# Minibinder mutations against a PIN domain-containing protein

The target is a PIN domain-containing protein from Cyanophyceae.

Target sequence: MIKAIIADTIPLYALVDSSDQYYGKARSELLKIQQLKIQVIIPYPIALECYSLVLYRLGNQNAHRFAQQIKDSAQLIQPTNEDYHLAWQKIKQYSDQKITLFDAVTATISQRLNYPVWTYDYHFDLMSIPIWRDS

Starting binder: DYALQYLPFALFLSDEAYEEYMKMKKSFKKNHGKDDDAPEKFEKLMKEFKKKHPDEYKAFLKKQ

Modelled complex:
């Protein structure tokens, strides 16, 4: 049984923006994640990236509440120095791909903790990182 | 966690309702947060909360 997943920005942002193409999918999957008692782990860089998107696109109140809710209801973790070091190596390894440092550090954490990533970004498949999918 | 699924609704609440929601979550976590059936209990609590805030819930549903 999967005990936890590492959340990426794409499904997290989609939860709160009804105009996002993944809005329905992300909400349905979150209900399943809770039903299965899977813990949602959010790397701080991902929380910061998502907060910035919510702030820019949806305004101050939504961003402040978003931050408060994920702080209350998910596990926020800091990447280690080694996580960042290995993330830079992933950028070099996949230099022919548009892989963000956000993606790379998330992938590194997934490998270190041995938990799949919750995402809709195919770059995690390219990096051979397991993606959690609602079967 | 039993509350993460309500994130979209929480962002839609008025200031007053949001403060009520946060107080309710804090009290629930203190009294029931470690219970094996906490998700089921919180779901029941949320049904009552939605009844107390019918206009906000109705408006949230229209946006969805």
């Amino acid at each position: 049984m999967i005990k936890a997943i590492i959340a990426d920005t794409i499904p997290l942002y989609a939860l709160v923006d009804s105009s996002d193409q993944y809005y329905g999918k992300a909400r349905s999957e979150l209900l399943k994640i809770q039903q299965l008692k899977i813990q949602v782990i959010i790397p701080y860089p991902i929380a910061l990236e998502c907060y910035s998107l919510v702030l820019y696109r949806l305004g101050n109140q939504n961003a402040h509440r978003f931050a408060q809710q994920i702080k209350d209801s998910a596990q926020l973790i800091q990447p280690t120095n080694e996580d960042y070091h290995l993330a830079w190596q992933k950028i070099k390894q996949y230099s022919d791909q548009k892989i963000t440092l956000f993606d790379a550090v998330t992938a590194t954490i997934s490998q270190r903790l041995n938990y799949p990533v919750w995402t809709y970004d195919y770059h995690f498949d390219l990096m051979s990182i397991p993606i959690w999918r609602d079967s | 966690d039993y509350a993460l699924q309500y994130l979209p609704f929480a962002l839609f609440l008025s200031d007053e309702a949001y403060e009520e929601y946060m107080k309710m979550k804090k009290s629930f976590k203190k009294n029931h947060g470690k219970d094996d059936d906490a998700p089921e209990k919180f779901e029941k609590l949320m049904k009552e909360f939605k009844k107390k805030h019918p206009d906000e819930y109705k408006a949230f549903l229209k946006k969805q």

All structures and outcomes described here are computed predictions, and none comes from an experiment.

## L7->H, P8->M, D15->Y and Q64->I

In the binder's first helix, L7 rests against target V16, F66 and Q69, while P8 grazes target L15 and R27. Binder D15 forms a salt bridge with target R65, and the terminal Q64 hydrogen-bonds to target Y23 and R27.

Computed binding goes down sharply, and the candidate has no reliable placement. Losing leucine's nonpolar packing or the salt bridge could be responsible, but the four effects cannot be separated.

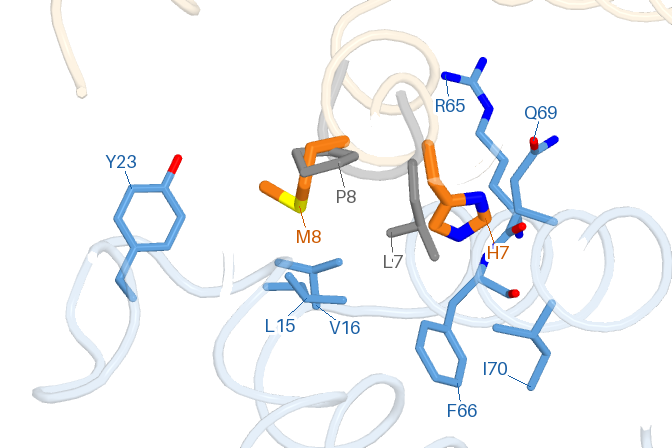
L7->H and P8->M overlaid on the earlier pose near target V16, F66 and Q69, with old side chains gray, new ones orange and target residues blue. Each close-up shows one of several predicted models, with close polar atoms joined by dashes; only those that persist from model to model count as bonds in the text.

## L13->E

Binder L13, in the loop after the first helix, hydrogen-bonds to target R65 through its backbone. With glutamate, computed binding drops steeply and the pose becomes uncertain. Glutamate has the same backbone atoms, so the leucine side chain may help hold this loop in shape.

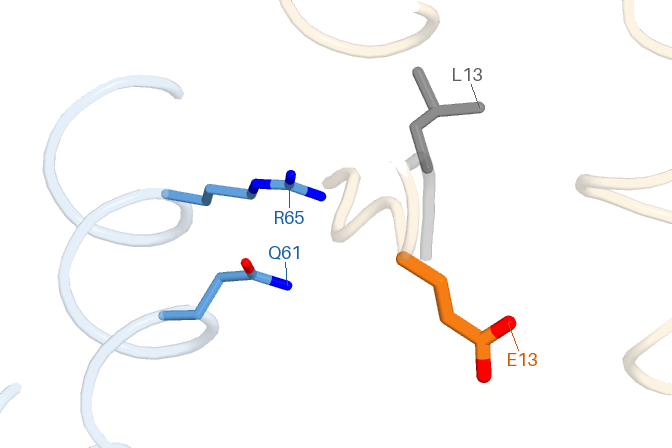
L13->E overlaid on the earlier pose, beside target Q61 and R65.

## D1->L

The binder's first residue, D1, lies against target S73. Leucine leaves computed binding about level and is not kept. It makes a backbone-to-backbone hydrogen bond with S73 while binder K25 loses its bond to that residue, possibly an even trade.

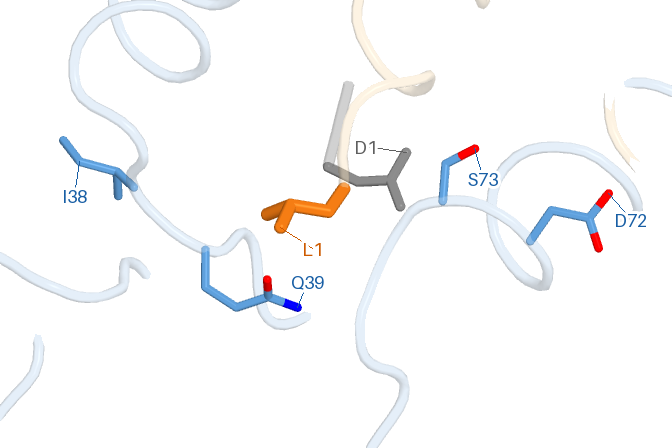
D1->L near target Q39, D72 and S73.

## D1->E, Y2->F, L4->Q and Q5->P

In the binder's opening loop, D1 touches target S73, Y2 brushes target Q34, and L4 sits on target L30, V40 and S73. Binder Q5 contacts target L31 and hydrogen-bonds to Q34.

Computed binding goes far down, with no dependable pose. Glutamine may be too polar for the patch under position 4, and proline may distort the loop, though neither is tested alone.

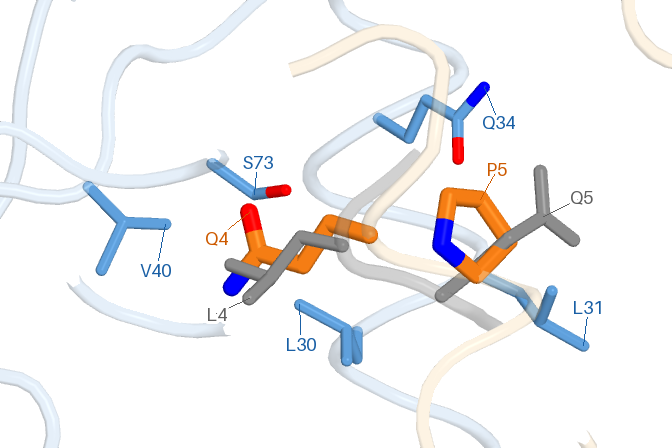
L4->Q and Q5->P overlaid on the earlier pose, by target L30, Q34 and V40.

## L4->M

This candidate changes only binder L4, which contacts target L30, V40 and S73. Computed binding barely moves, so leucine stays. Methionine exchanges target L30 for A74, and binder L7 loses target V16. The patch seems to tolerate another nonpolar shape.

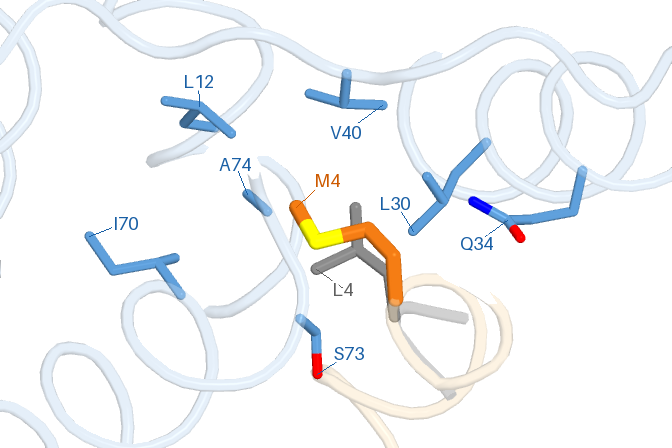
L4->M among target L30, V40, S73 and A74.

## L4->F

An aromatic ring now replaces binder L4 over target L30, V40 and S73. Computed binding holds steady, and the starting binder remains the best design so far.

Phenylalanine keeps those contacts and adds target A74, while binder P8 gains target L30. However, binder Q5 and L7 lose target L31 and V16 respectively, which may cancel the gains.

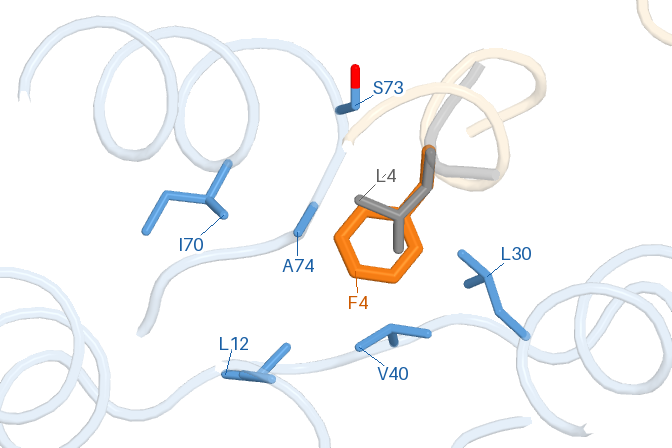
L4->F with target L30, V40, S73 and A74.

## A3->M, A10->G, L13->F and K63->L

Binder A10 and L13 both hydrogen-bond to target R65 through their backbones, and A10 also touches target Q69. Binder A3 and K63 only skim target S73 and S18, respectively.

The result is a large fall in computed binding, without a trustworthy pose. Glycine may loosen the first helix, or replacing L13 may disturb the next loop, but no single cause is isolated.

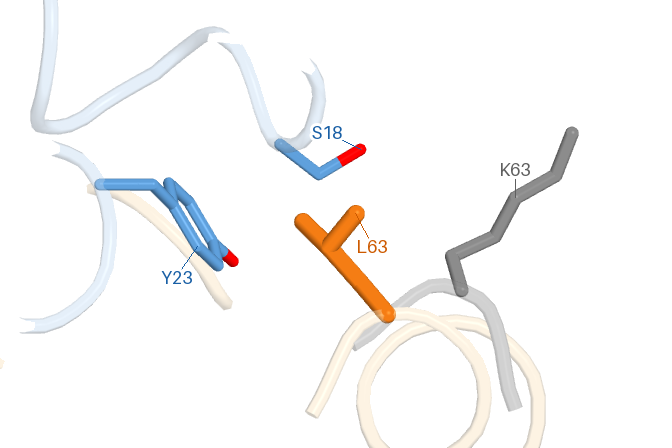
K63->L overlaid on the earlier pose, near target S18 and Y23.

## D15->H

Binder D15, in the second helix, pairs its negative charge with target R65. Histidine sends computed binding far down, and the binder cannot be placed with confidence. A mostly neutral ring cannot replace that salt bridge, which suggests the charge pair anchors the interface.

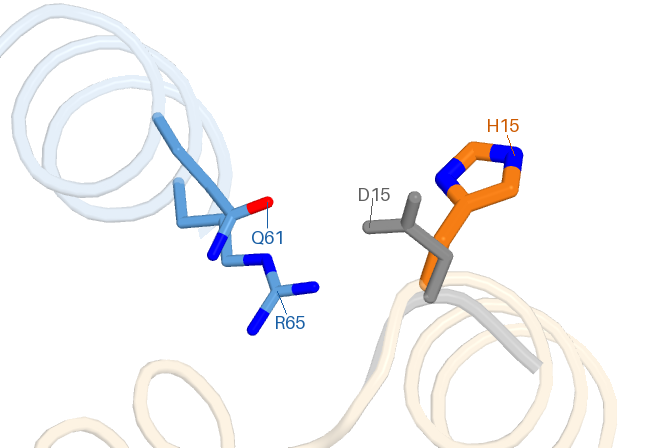
D15->H overlaid on the earlier pose, next to target Q61 and R65.

## D1->T and L4->F

Binder D1 and L4 both touch target S73, with L4 also covering target L30 and V40. Computed binding goes up, and this becomes the best design so far.

F4 again adds target A74, while T1 makes only glancing contacts, including target Q39 and S73. Since L4->F alone is neutral, threonine appears to matter, by itself or with the ring. Its contacts do not explain why.

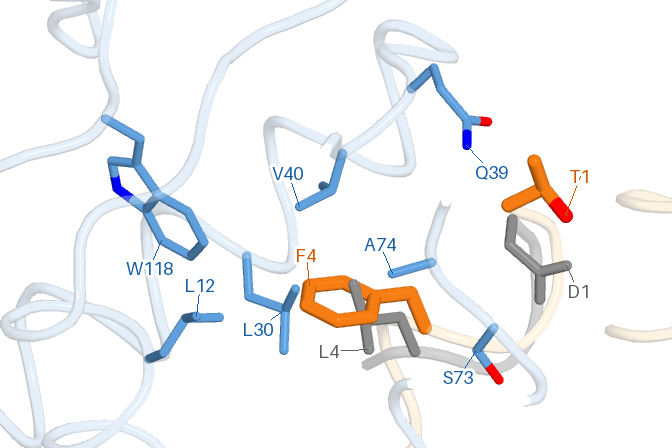
D1->T and L4->F near target L30, Q39, V40, S73 and A74.

## F60->Q

Binder F60, in the fourth helix, leans on target R27. Computed binding falls a long way with glutamine, leaving no reliable pose. The ring probably gives arginine a broad surface to lie against, and it may also support the binder's fold.

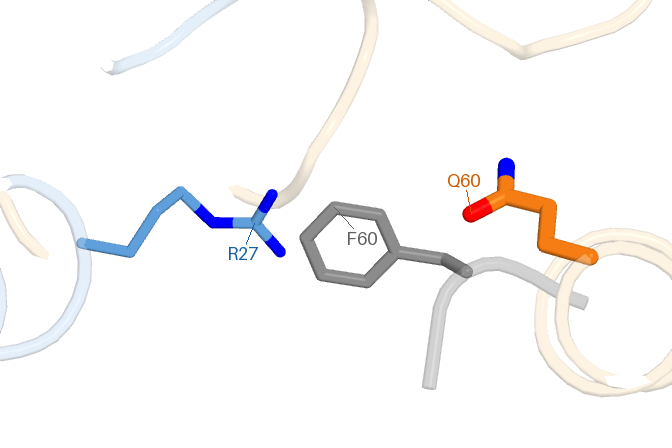
F60->Q overlaid on the earlier pose, beside target R27.

## Q5->A and F12->H

Binder Q5 touches target Q34, while F12, in the first helix, has no lasting target contact. Computed binding is essentially unchanged, and the pair is not kept. Alanine reaches target L30 and Q34, and histidine finds no steady partner, so neither original side chain seems essential.

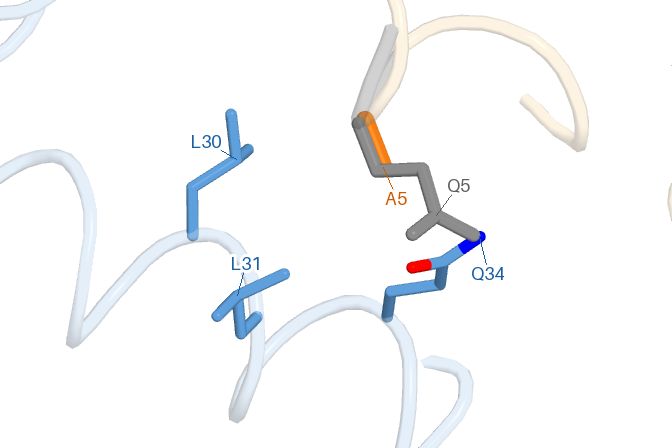
Q5->A with target L30, L31 and Q34.

## L11->M, F12->H, K44->A and Q64->M

In the first helix, binder L11 sits against target V16, R65 and F66, with a backbone hydrogen bond to R65. Binder Q64 now touches target R27, while F12 and the third helix's K44 have no steady target partner.

Computed binding rises, and all four mutations carry forward. M11 adds target N62, H12 hydrogen-bonds to target Y23, and M64 adds target S28. Binder F4 gains target L12 and I42, and binder L7 gains target L15, although binder E40 loses a salt bridge to target K37. Broader nonpolar packing is a plausible reason, but the credit belongs to the set.

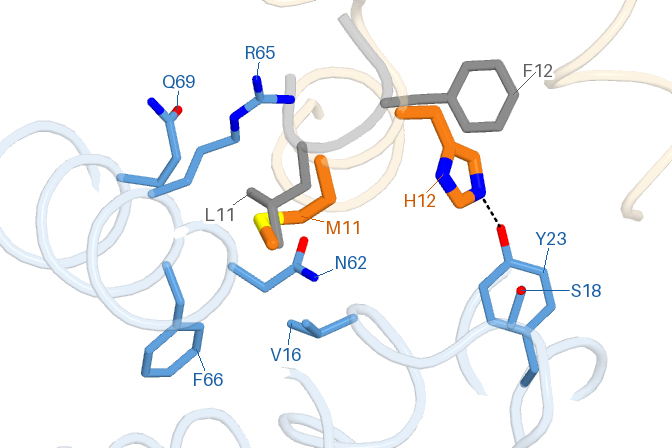
L11->M and F12->H near target V16, Y23, N62, R65 and F66.

## P54->S

Binder P54 lies in the fourth helix and has no persistent contact with the target. With serine, computed binding goes up, giving a new best design so far. Serine has no steady target partner either, so contacts do not explain the gain. Removing proline may let the helix carrying F60 settle better.

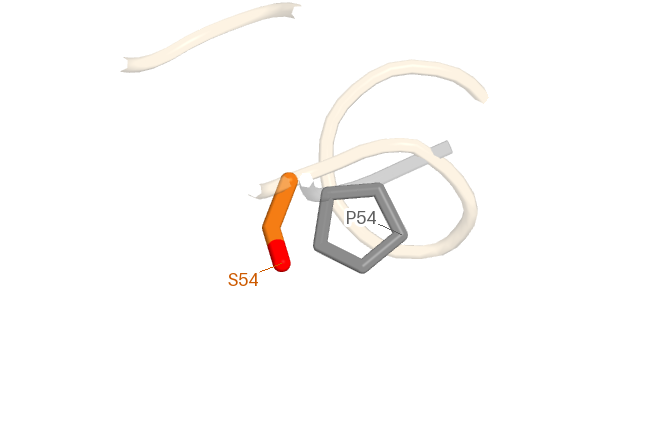
P54->S, with no target residue near enough to draw.

## A3->E, Q5->E, L7->K and D15->Y

Binder A3 grazes target S73, Q5 touches target Q34, and L7 nestles against target L15, F66 and Q69. Binder D15 bonds to target Q61 and R65.

Computed binding goes down heavily, and no convincing pose emerges. Tyrosine removes the charge that pairs with R65, and lysine brings a charge to a largely nonpolar patch. Either might be enough.

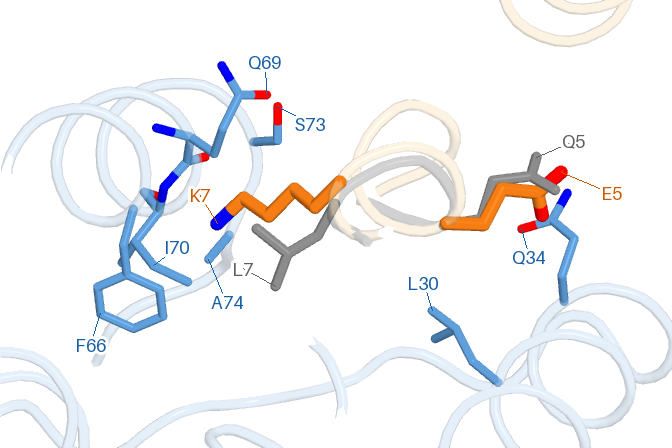
L7->K and Q5->E overlaid on the earlier pose, by target Q34, F66 and Q69.

## M11->Y

Binder M11 fits against target V16, N62, R65 and F66. Tyrosine takes computed binding far down.

It keeps those partners, but binder L7 shifts from target L15 and F66 to I70, and binder A10 loses its backbone bond to target R65. Binder H12 gains target V16. The bulky ring probably pushes the first helix out of its favored position.

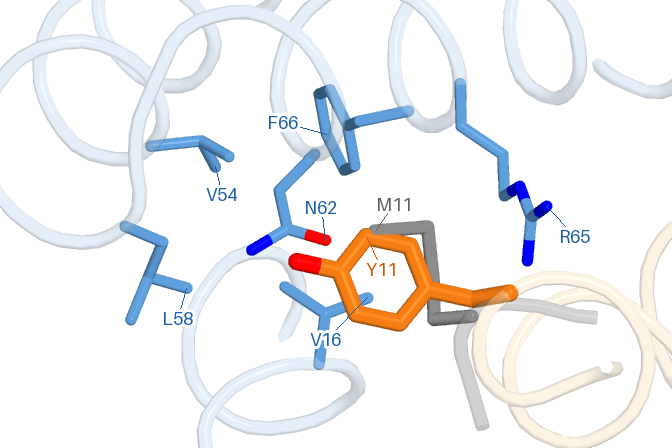
M11->Y among target V16, N62, R65 and F66.

## Q5->M, L7->T, P8->D and F60->Y

Binder Q5 touches target Q34, L7 contacts target L15, F66 and Q69, and P8 covers target L15, R27 and L30. Binder F60 rests on target R27 and bonds to it through the backbone.

A large drop in computed binding follows. D8 gains a salt bridge to target R27 and a hydrogen bond to Y23, Y60 hydrogen-bonds to R27, and M5 adds target L31. Yet T7 retains only target Q69, and the packing at positions 8 and 60 disappears. The new polar bonds apparently cannot make up for that loss.

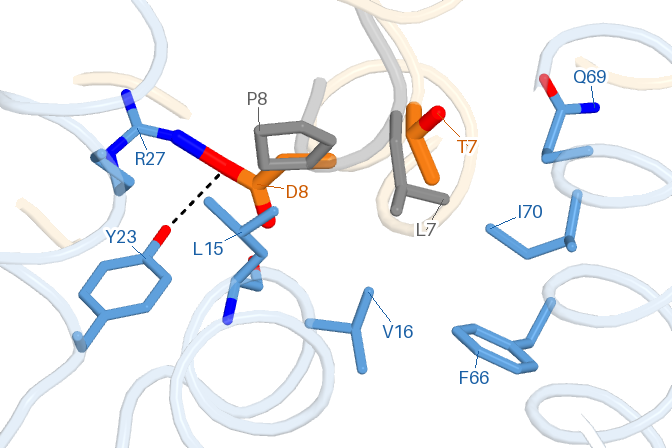
P8->D and L7->T near target L15, Y23, R27, F66 and Q69.

## T1->N, M11->L, L13->I and M64->Q

Binder T1 now hydrogen-bonds to the backbone of target S73. Binder M11 contacts target V16, N62 and F66 and, like L13, makes a backbone bond to target R65. Binder M64 touches target R27 and S28.

Computed binding goes down by a wide margin. L11 loses target N62 and its bond to R65, although binder S14 gains such a bond. Q64 loses target S28, F4 loses target L12 and I42, and L7 loses target L15. These packing contacts arrived with the methionines, suggesting that one or both help, but N1 and I13 could also contribute to the fall.

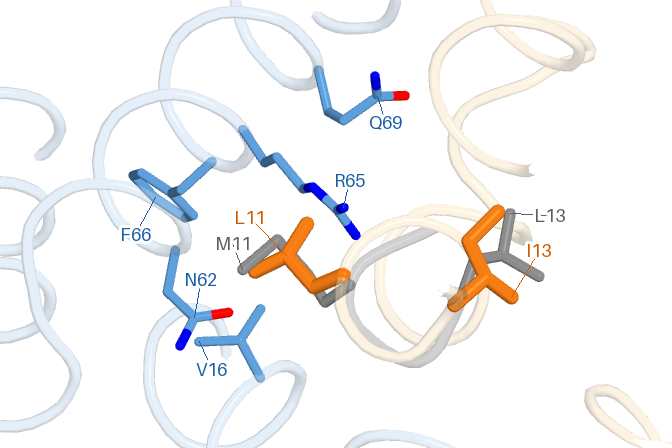
M11->L and L13->I beside target V16, N62, R65 and F66.

## The final design

The best design overall carries D1->T, L4->F, L11->M, F12->H, K44->A, P54->S and Q64->M. Its computed binding is far above that of the starting binder.

Final binder: TYAFQYLPFAMHLSDEAYEEYMKMKKSFKKNHGKDDDAPEKFEALMKEFKKKHSDEYKAFLKKM

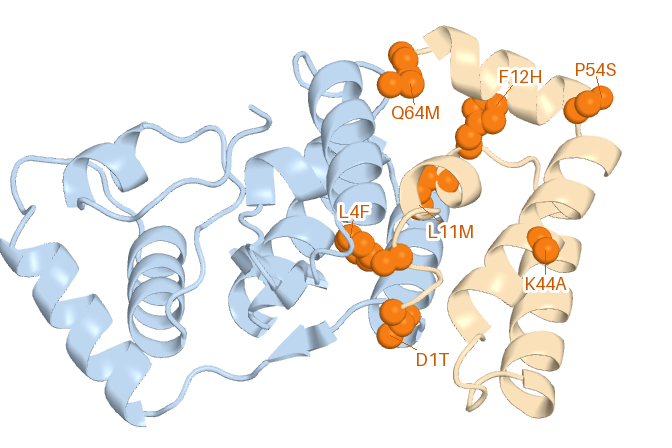
The final complex, with the target pale blue, the binder pale orange and the mutated side chains as orange spheres.

## What this target wants from a binder

The predictions favor a polar anchor around target R65: an aspartate at binder position 15, with backbone hydrogen bonds from A10 and L13. Binder Y18 and K25 extend this network to target Q68, Q69, D72 and S73, though neither is tested by mutation.

Beside the anchor, they favor nonpolar side chains. Binder position 4 accepts leucine, methionine or phenylalanine over target V40. Binder L7, P8 and M11 cover the surface around target L15, V16, L30 and F66, and binder F60 and M64 lie against target R27. Threonine at binder position 1, alongside F4, and serine at 54 are also favored, for less clear reasons.

The predictions argue against removing the charge at binder position 15, or placing glutamate at 13, tyrosine at 11 or glutamine at 60. On the evidence of combined mutations only, they also disfavor polar or charged residues at 4, 7 and 8, even where these add hydrogen bonds.